Client: The target is a HAD family hydrolase from Eubacteriales.

Target sequence: MTEQNNTKTQGILFDLDGTLWDSSVQVVEAFNIVLAQQPDINRQITLQDMQSWMGLQMDEIGRRLLGGYDVDDARIREIMRACETYEIEYLLQHGGCPYPGVREVLEELSRKYFLAIVSNCQKGYIEAFLDYYQLNEYISDKESFGGTGLPKGENIRLVCERNHLERAVYLGDIEGDYRSACMAGIPFIHAAYGFGTISDPVPAIHSLRELPEAAAEVLDSIRA

Starting minibinder: GESRLEREIRRIRKELAVAIREYDEALFLLKAQKRKNEAVGTENASSAAKMLLLAYYLAMEAASMKVWHIEERLHRVRKALERERAAQ

In silico complex, binder last:
């Protein structure tokens, strides 16, 4: 074999939003298209609205968005589900804002490492990203909260276990990503170009092009 | 000694470097405005501050798409060079 089988047993697992791309503008636009079609409301979301609601559950977002209207909870849930469904369609048609270097870095790393995406997104969201940018060939596995119902740390562990990874590193941009990597028992690299900061000292990259060196430092110092 | 495809890659990398600097500037302005709006509380940010944040986001989106298109062109030429070298 082959193989440089250690390449197949060492993984780099990625968050998506804030790490490989920023989809915020496109998600706001998708929501606003659906909202404009609803005859019983006349509200539009700003980017600042969406940013202030990040991290809230969809039912709470729906109440904040629609609570001043004469609509019941079932109608709120109906509108919010339509927004989520159209979000996937919209991203498949329009994409988002990939960070510089995404294709070249994934192509390079996929030659040496097992690459996977693990995200708290709905089912179909990771696929929209990979399909729009034609990046499927570089990504060997993917998992989402929408796929399993599990917290991100458990999904990281699940991906590592089902692919028999001996070592892995998680790349993410916010404190929750770091805590999820800790829960899964793997090291973390901070995508400092993303949305957030990390409370503890961790390795950081300031562009995706820095990832090959940073990942090698983490993974190549640990051998089976 | 550079081949035609190697010269094209060098030209594209120069174009890419410019586009990435424009992206980095757009990202810097976006992050600075976001911190400014957060410092006064999101509900307290003025209409002008909210509009400026949106403008910086749209500029960053435009810069990102420009970088992406240049990177895809670079990818195609790099693949062409790889095919040329494998055929020799």

Consultant: Every structure and effect described here is computed rather than measured.

Client: Is the Y57->D + E61->Q variant predicted to grip the target more tightly?

Consultant: Seemingly yes, so it becomes the incumbent. Both positions lie on the binder's second helix. Y57 hydrogen-bonds to target D22 and Q51; D57 loses those bonds and sits near D22's like charge, though it still touches L47. Q61 trades glutamate's hydrogen bond to target Q26 for packing against V25, and keeps C97. A neutral residue may suit that nonpolar patch better, but neither mutation is isolated.

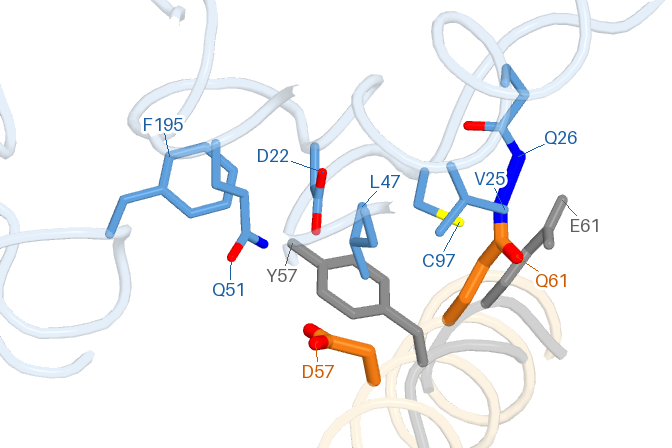
Y57->D + E61->Q near target D22, V25, L47 and C97, with old side chains gray, new ones orange and target residues blue. Each close-up shows one of several predicted models, with close polar atoms joined by dashes; the discussion ignores those that don't recur across predictions.

Client: Would K34->Y + Q61->F leave predicted binding unaffected?

Consultant: No, it would drop sharply. On the first helix, K34 grazes target F195, whereas Y34 rests against Q48. F61 keeps target C97 but loses V25. The binder shifts, and its L54, M65 and E72 lose packing, suggesting that one or both rings fit poorly.

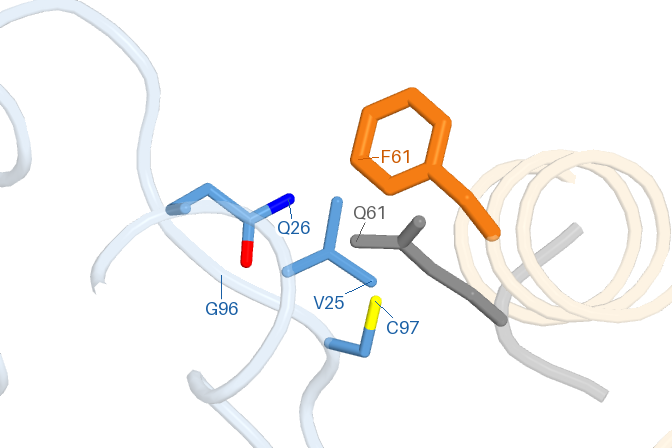
Q61->F near target V25, Q26 and C97.

Client: Is L53->V + V67->H an improvement or a regression?

Consultant: A predicted regression. On the second helix, V53 loses leucine's faint contact with target Q48. H67 meets target P100 as valine does, but binder E71 slips off that proline. A small nonpolar side chain may fit there better, though the mutation at 53 could also contribute.

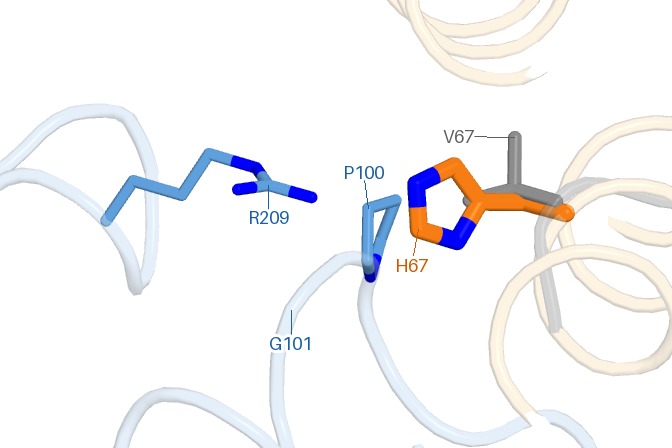
V67->H beside target P100, G101 and R209.

Client: Does K50->I + E71->D hold on more tightly?

Consultant: Seemingly not; the predicted grip stays similar. Binder position 50 makes no lasting contact either way. E71, on the second helix, packs against target P100, hydrogen-bonds to the G101 backbone and forms a salt bridge with R209. The shorter aspartate loses the packing and nears the negative E104, but keeps both polar links, which may suffice.

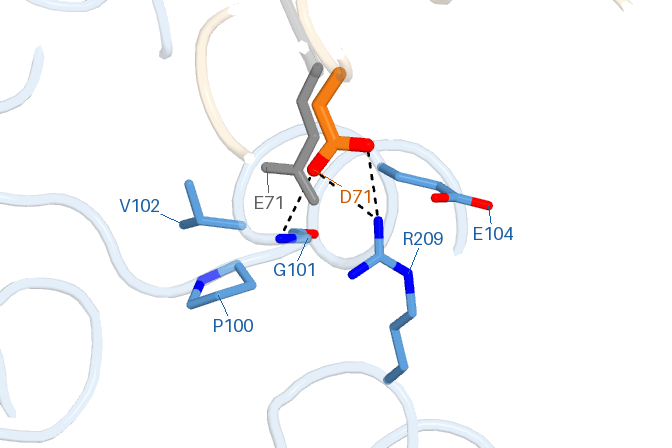
E71->D among target P100, G101, E104 and R209.

Client: Would K34->P + E71->A leave binding unchanged?

Consultant: No, predicted binding would fall steeply, with no reliable placement of the binder. Alanine cannot make E71's polar links to target G101 and R209, while proline may distort the first helix. Either could be responsible.

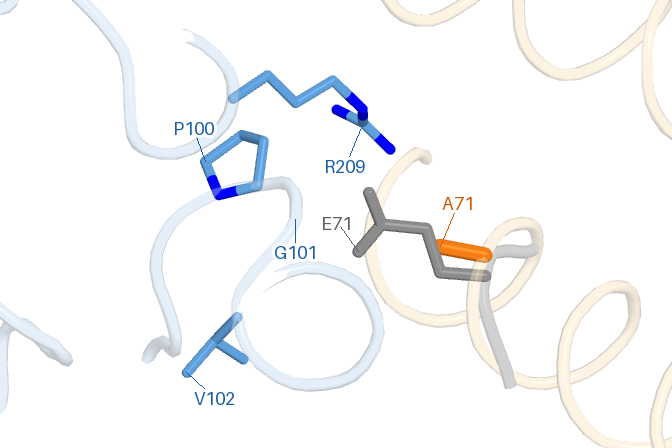
E71->A, laid onto the incumbent's pose, near target P100, G101 and R209.

Client: Where does I20->R + E72->R stand against the incumbent?

Consultant: It is a large predicted regression, and the binder's position becomes uncertain. I20, on the first helix, lies at the edge of target R209, while E72, on the second, forms a salt bridge with target R103. Each new arginine would face another positive charge, so repulsion is plausible at both sites.

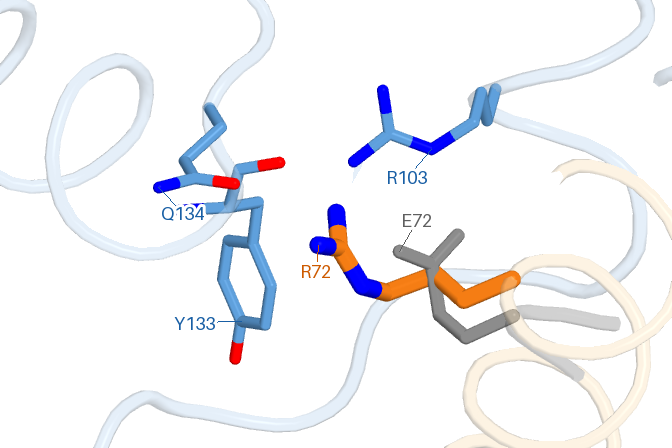
E72->R, laid onto the incumbent's pose, near target R103 and Y133.

Client: Does M60->R + H75->W tighten the hold?

Consultant: Yes, according to the prediction, and it becomes the incumbent. Both are on the second helix. M60 only brushes target D22, whereas R60 forms a salt bridge with it, perhaps also offsetting the negative charge of binder D57. W75 lies against target R103, as histidine does. The salt bridge is the clearest new interaction, but this pair alone cannot assign credit.

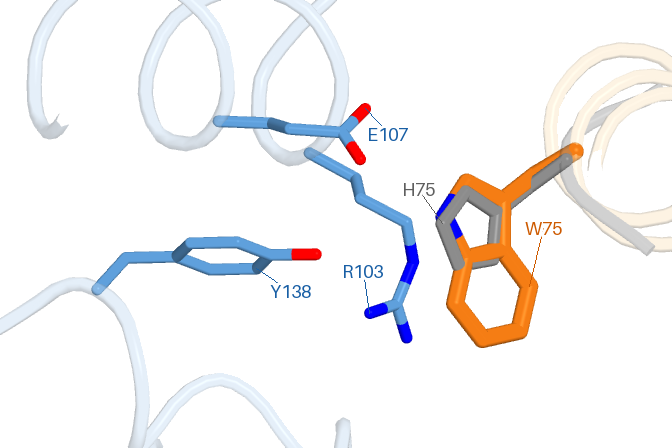
H75->W beside target R103, E107 and Y138.

Client: Would binding be unaffected by Q61->R + W75->H?

Consultant: Yes, essentially, as modelled. R61 keeps target C97, adds V25 and forms a salt bridge with D22, while H75 still meets R103. With binder R60 already paired to D22, another positive partner may add little. The incumbent stays.

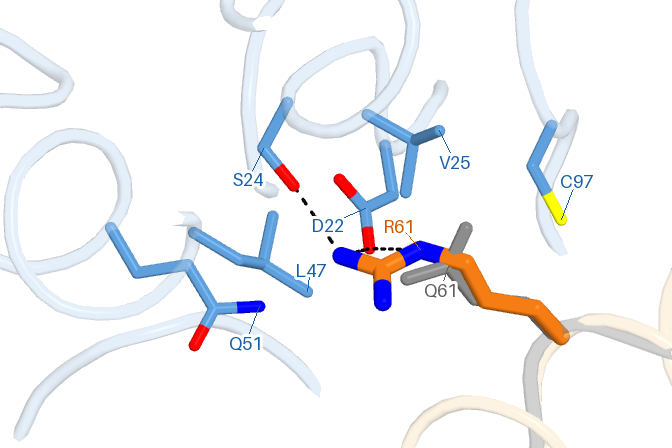
Q61->R near target D22, V25 and C97.

Client: Is L16->E + T42->E a step forward or back?

Consultant: Neither; it is predicted to perform on par. On the first helix, E16 turns a faint contact with target R209 into a salt bridge, but also approaches the negative E104, so the effects may cancel. Position 42, in the binder's loop, only skims target Q48 with either residue.

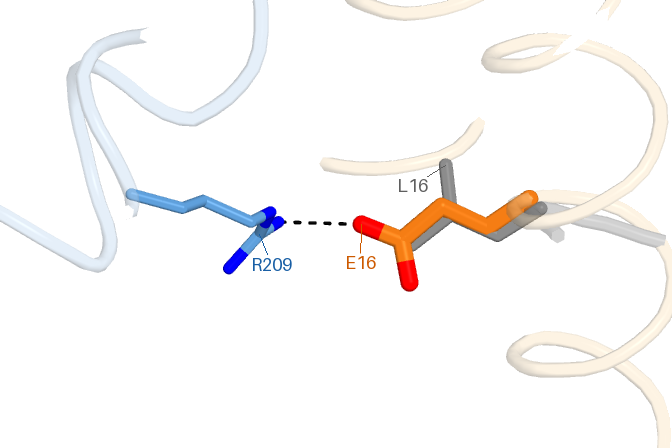
L16->E beside target R209.

Client: Does D57->G + E72->D grip more firmly?

Consultant: Seemingly not; the predicted grip loosens. In the incumbent, D57 hydrogen-bonds to target Q51. Glycine loses that bond and may weaken the helix, although it removes a like charge near D22. D72 keeps the salt bridge to target R103 but loses glutamate's packing. Binder L54 and M65 also lose packing, so the cost may be spread across the interface.

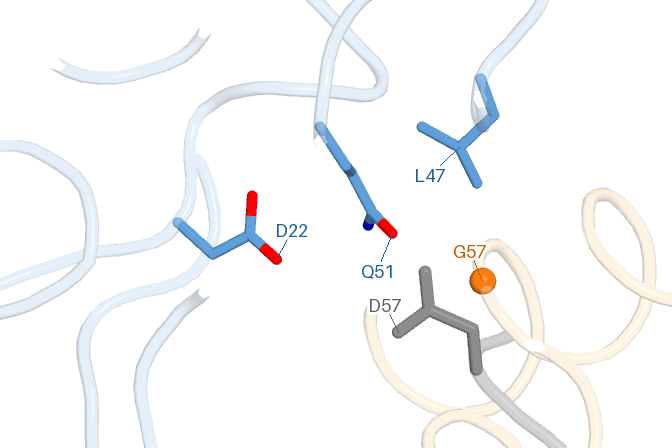
D57->G near target D22, L47 and Q51.

Client: Would A59->G + W75->H leave binding as it is?

Consultant: Yes, the prediction is essentially unchanged, so the incumbent stays. Position 59, on the second helix, has no stable target contact either way, and both rings at 75 rest on target R103. Histidine has now returned twice without evident cost, suggesting that R60 supplies most of the gain from M60->R + H75->W.

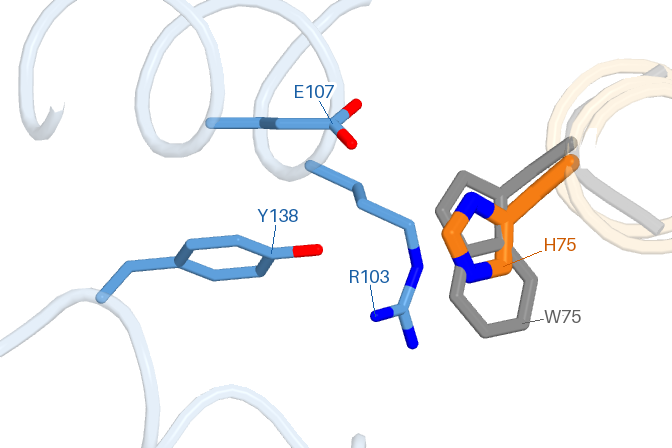
W75->H beside target R103, E107 and Y138.

Client: Is I20->Y + E71->D better or worse than the incumbent?

Consultant: Neither; the two are predicted to be level. Y20 reaches further than isoleucine, packing against target P100 and R209 and hydrogen-bonding to the G101 backbone. D71 keeps its own bond to G101, but loses P100 and, this time, the R209 salt bridge. Tyrosine may make up for what aspartate gives up.

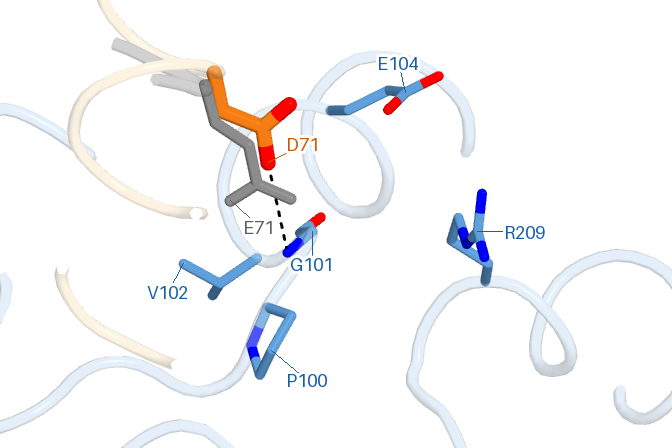
E71->D near target P100, G101, E104 and R209.

Client: Does Y23->E + W75->R strengthen the hold?

Consultant: Seemingly not; the predicted grip is far looser, and no dependable pose emerges. Y23, on the first helix, covers target P100 with a ring that glutamate cannot mimic. R75 would put a positive charge beside target R103. Lost packing, repulsion or both could explain it.

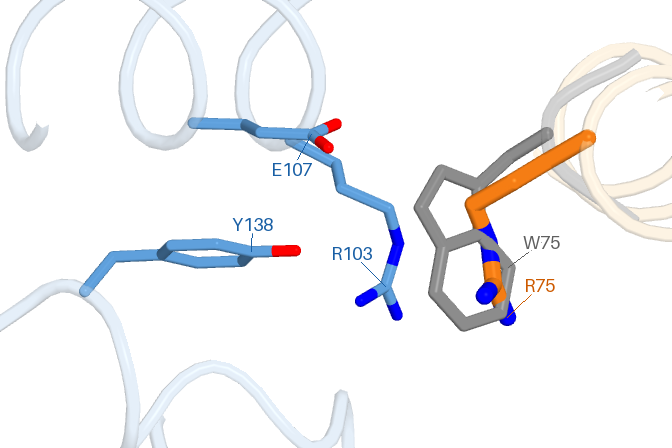
W75->R near target R103, E107 and Y138.

Client: Would I20->Y + E71->P leave binding unaffected?

Consultant: No, it is expected to drop heavily, and the binder cannot be placed with confidence. Y20 is tolerated alongside D71, which points to the proline. It removes the carboxylate facing target G101 and probably disrupts the second helix as well.

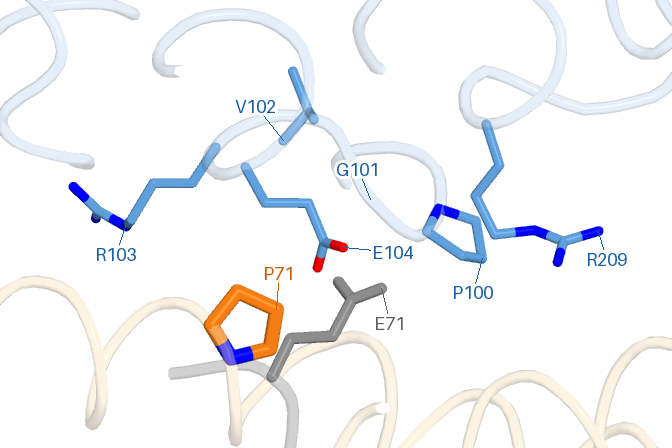
E71->P near target P100, G101 and R209.

Client: Is K34->Y + V67->E a gain or a setback?

Consultant: A large predicted setback. In the incumbent, K34 hydrogen-bonds to the backbone of target F195, while Y34 finds no lasting partner. E67 still touches target P100 and even gains a salt bridge with R209, so the contacts do not fully explain the drop. Charge against the proline may be costly, but both variants carrying Y34 fare poorly, so neither mutation is cleared.

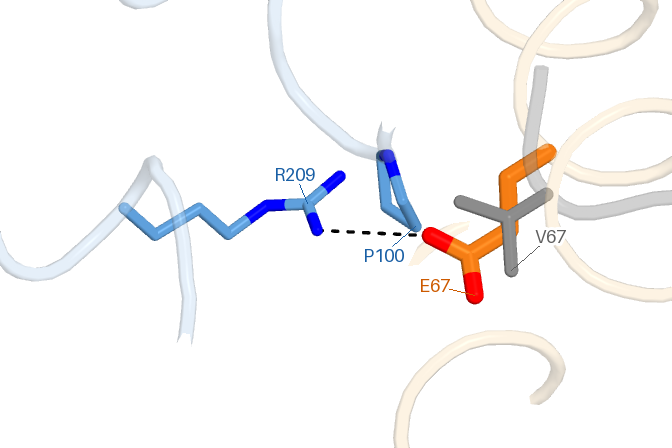
V67->E beside target P100 and R209.

Client: Does I20->T + L58->I hold the target more tightly?

Consultant: Seemingly not; the predicted grip is similar. T20 loses a glancing contact with target R209, and I58, on the second helix, loses equally faint ones with V25 and L47. These peripheral contacts appear to matter little.

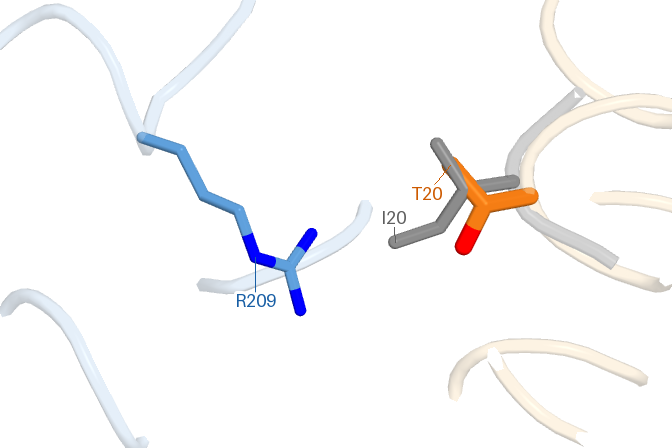
I20->T near target R209.

Client: Which design comes out best overall?

Consultant: The incumbent carrying Y57->D + M60->R + E61->Q + H75->W, which is predicted to bind far better than the start, with a confidently modelled interface.

Final sequence: GESRLEREIRRIRKELAVAIREYDEALFLLKAQKRKNEAVGTENASSAAKMLLLAYDLARQAASMKVWHIEERLWRVRKALERERAAQ

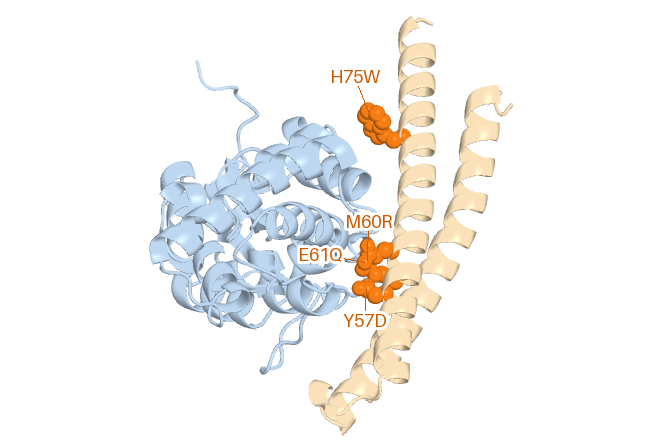
The final complex, with the target pale blue, the binder pale orange and side chains that differ from the start as orange spheres.

Client: What does this target want from a binder?

Consultant: The predictions favor a helix laid along the target loop from C97 to G101, covering it with mostly nonpolar side chains. Binder Y23 and V67 meet P100, M65 meets C97 and P98, and W68 sits against P98, V102 and Y133. Binder S64 hydrogen-bonds to the P98 backbone. Positions 64, 65 and 68 are never varied, so their importance rests on the modelled contacts alone.

Around that core, the predictions favor matched charges: arginine at binder 60 for target D22, an acid at 71 for the G101 backbone and R209, and glutamate at 72 for R103. Binder R78 and K79 pair with target E107. Position 61 accepts glutamine or arginine, position 75 accepts histidine or tryptophan, and D57 and K34 supply hydrogen bonds worth keeping.

They disfavor proline at 71. More tentatively, since the mutations come in pairs, avoid arginines facing target R103 or R209, removal of the acid at 71, polar replacements at 23 or 67, glycine at 57, phenylalanine at 61, and tyrosine or proline at 34. An extra salt bridge does not by itself ensure better predicted binding.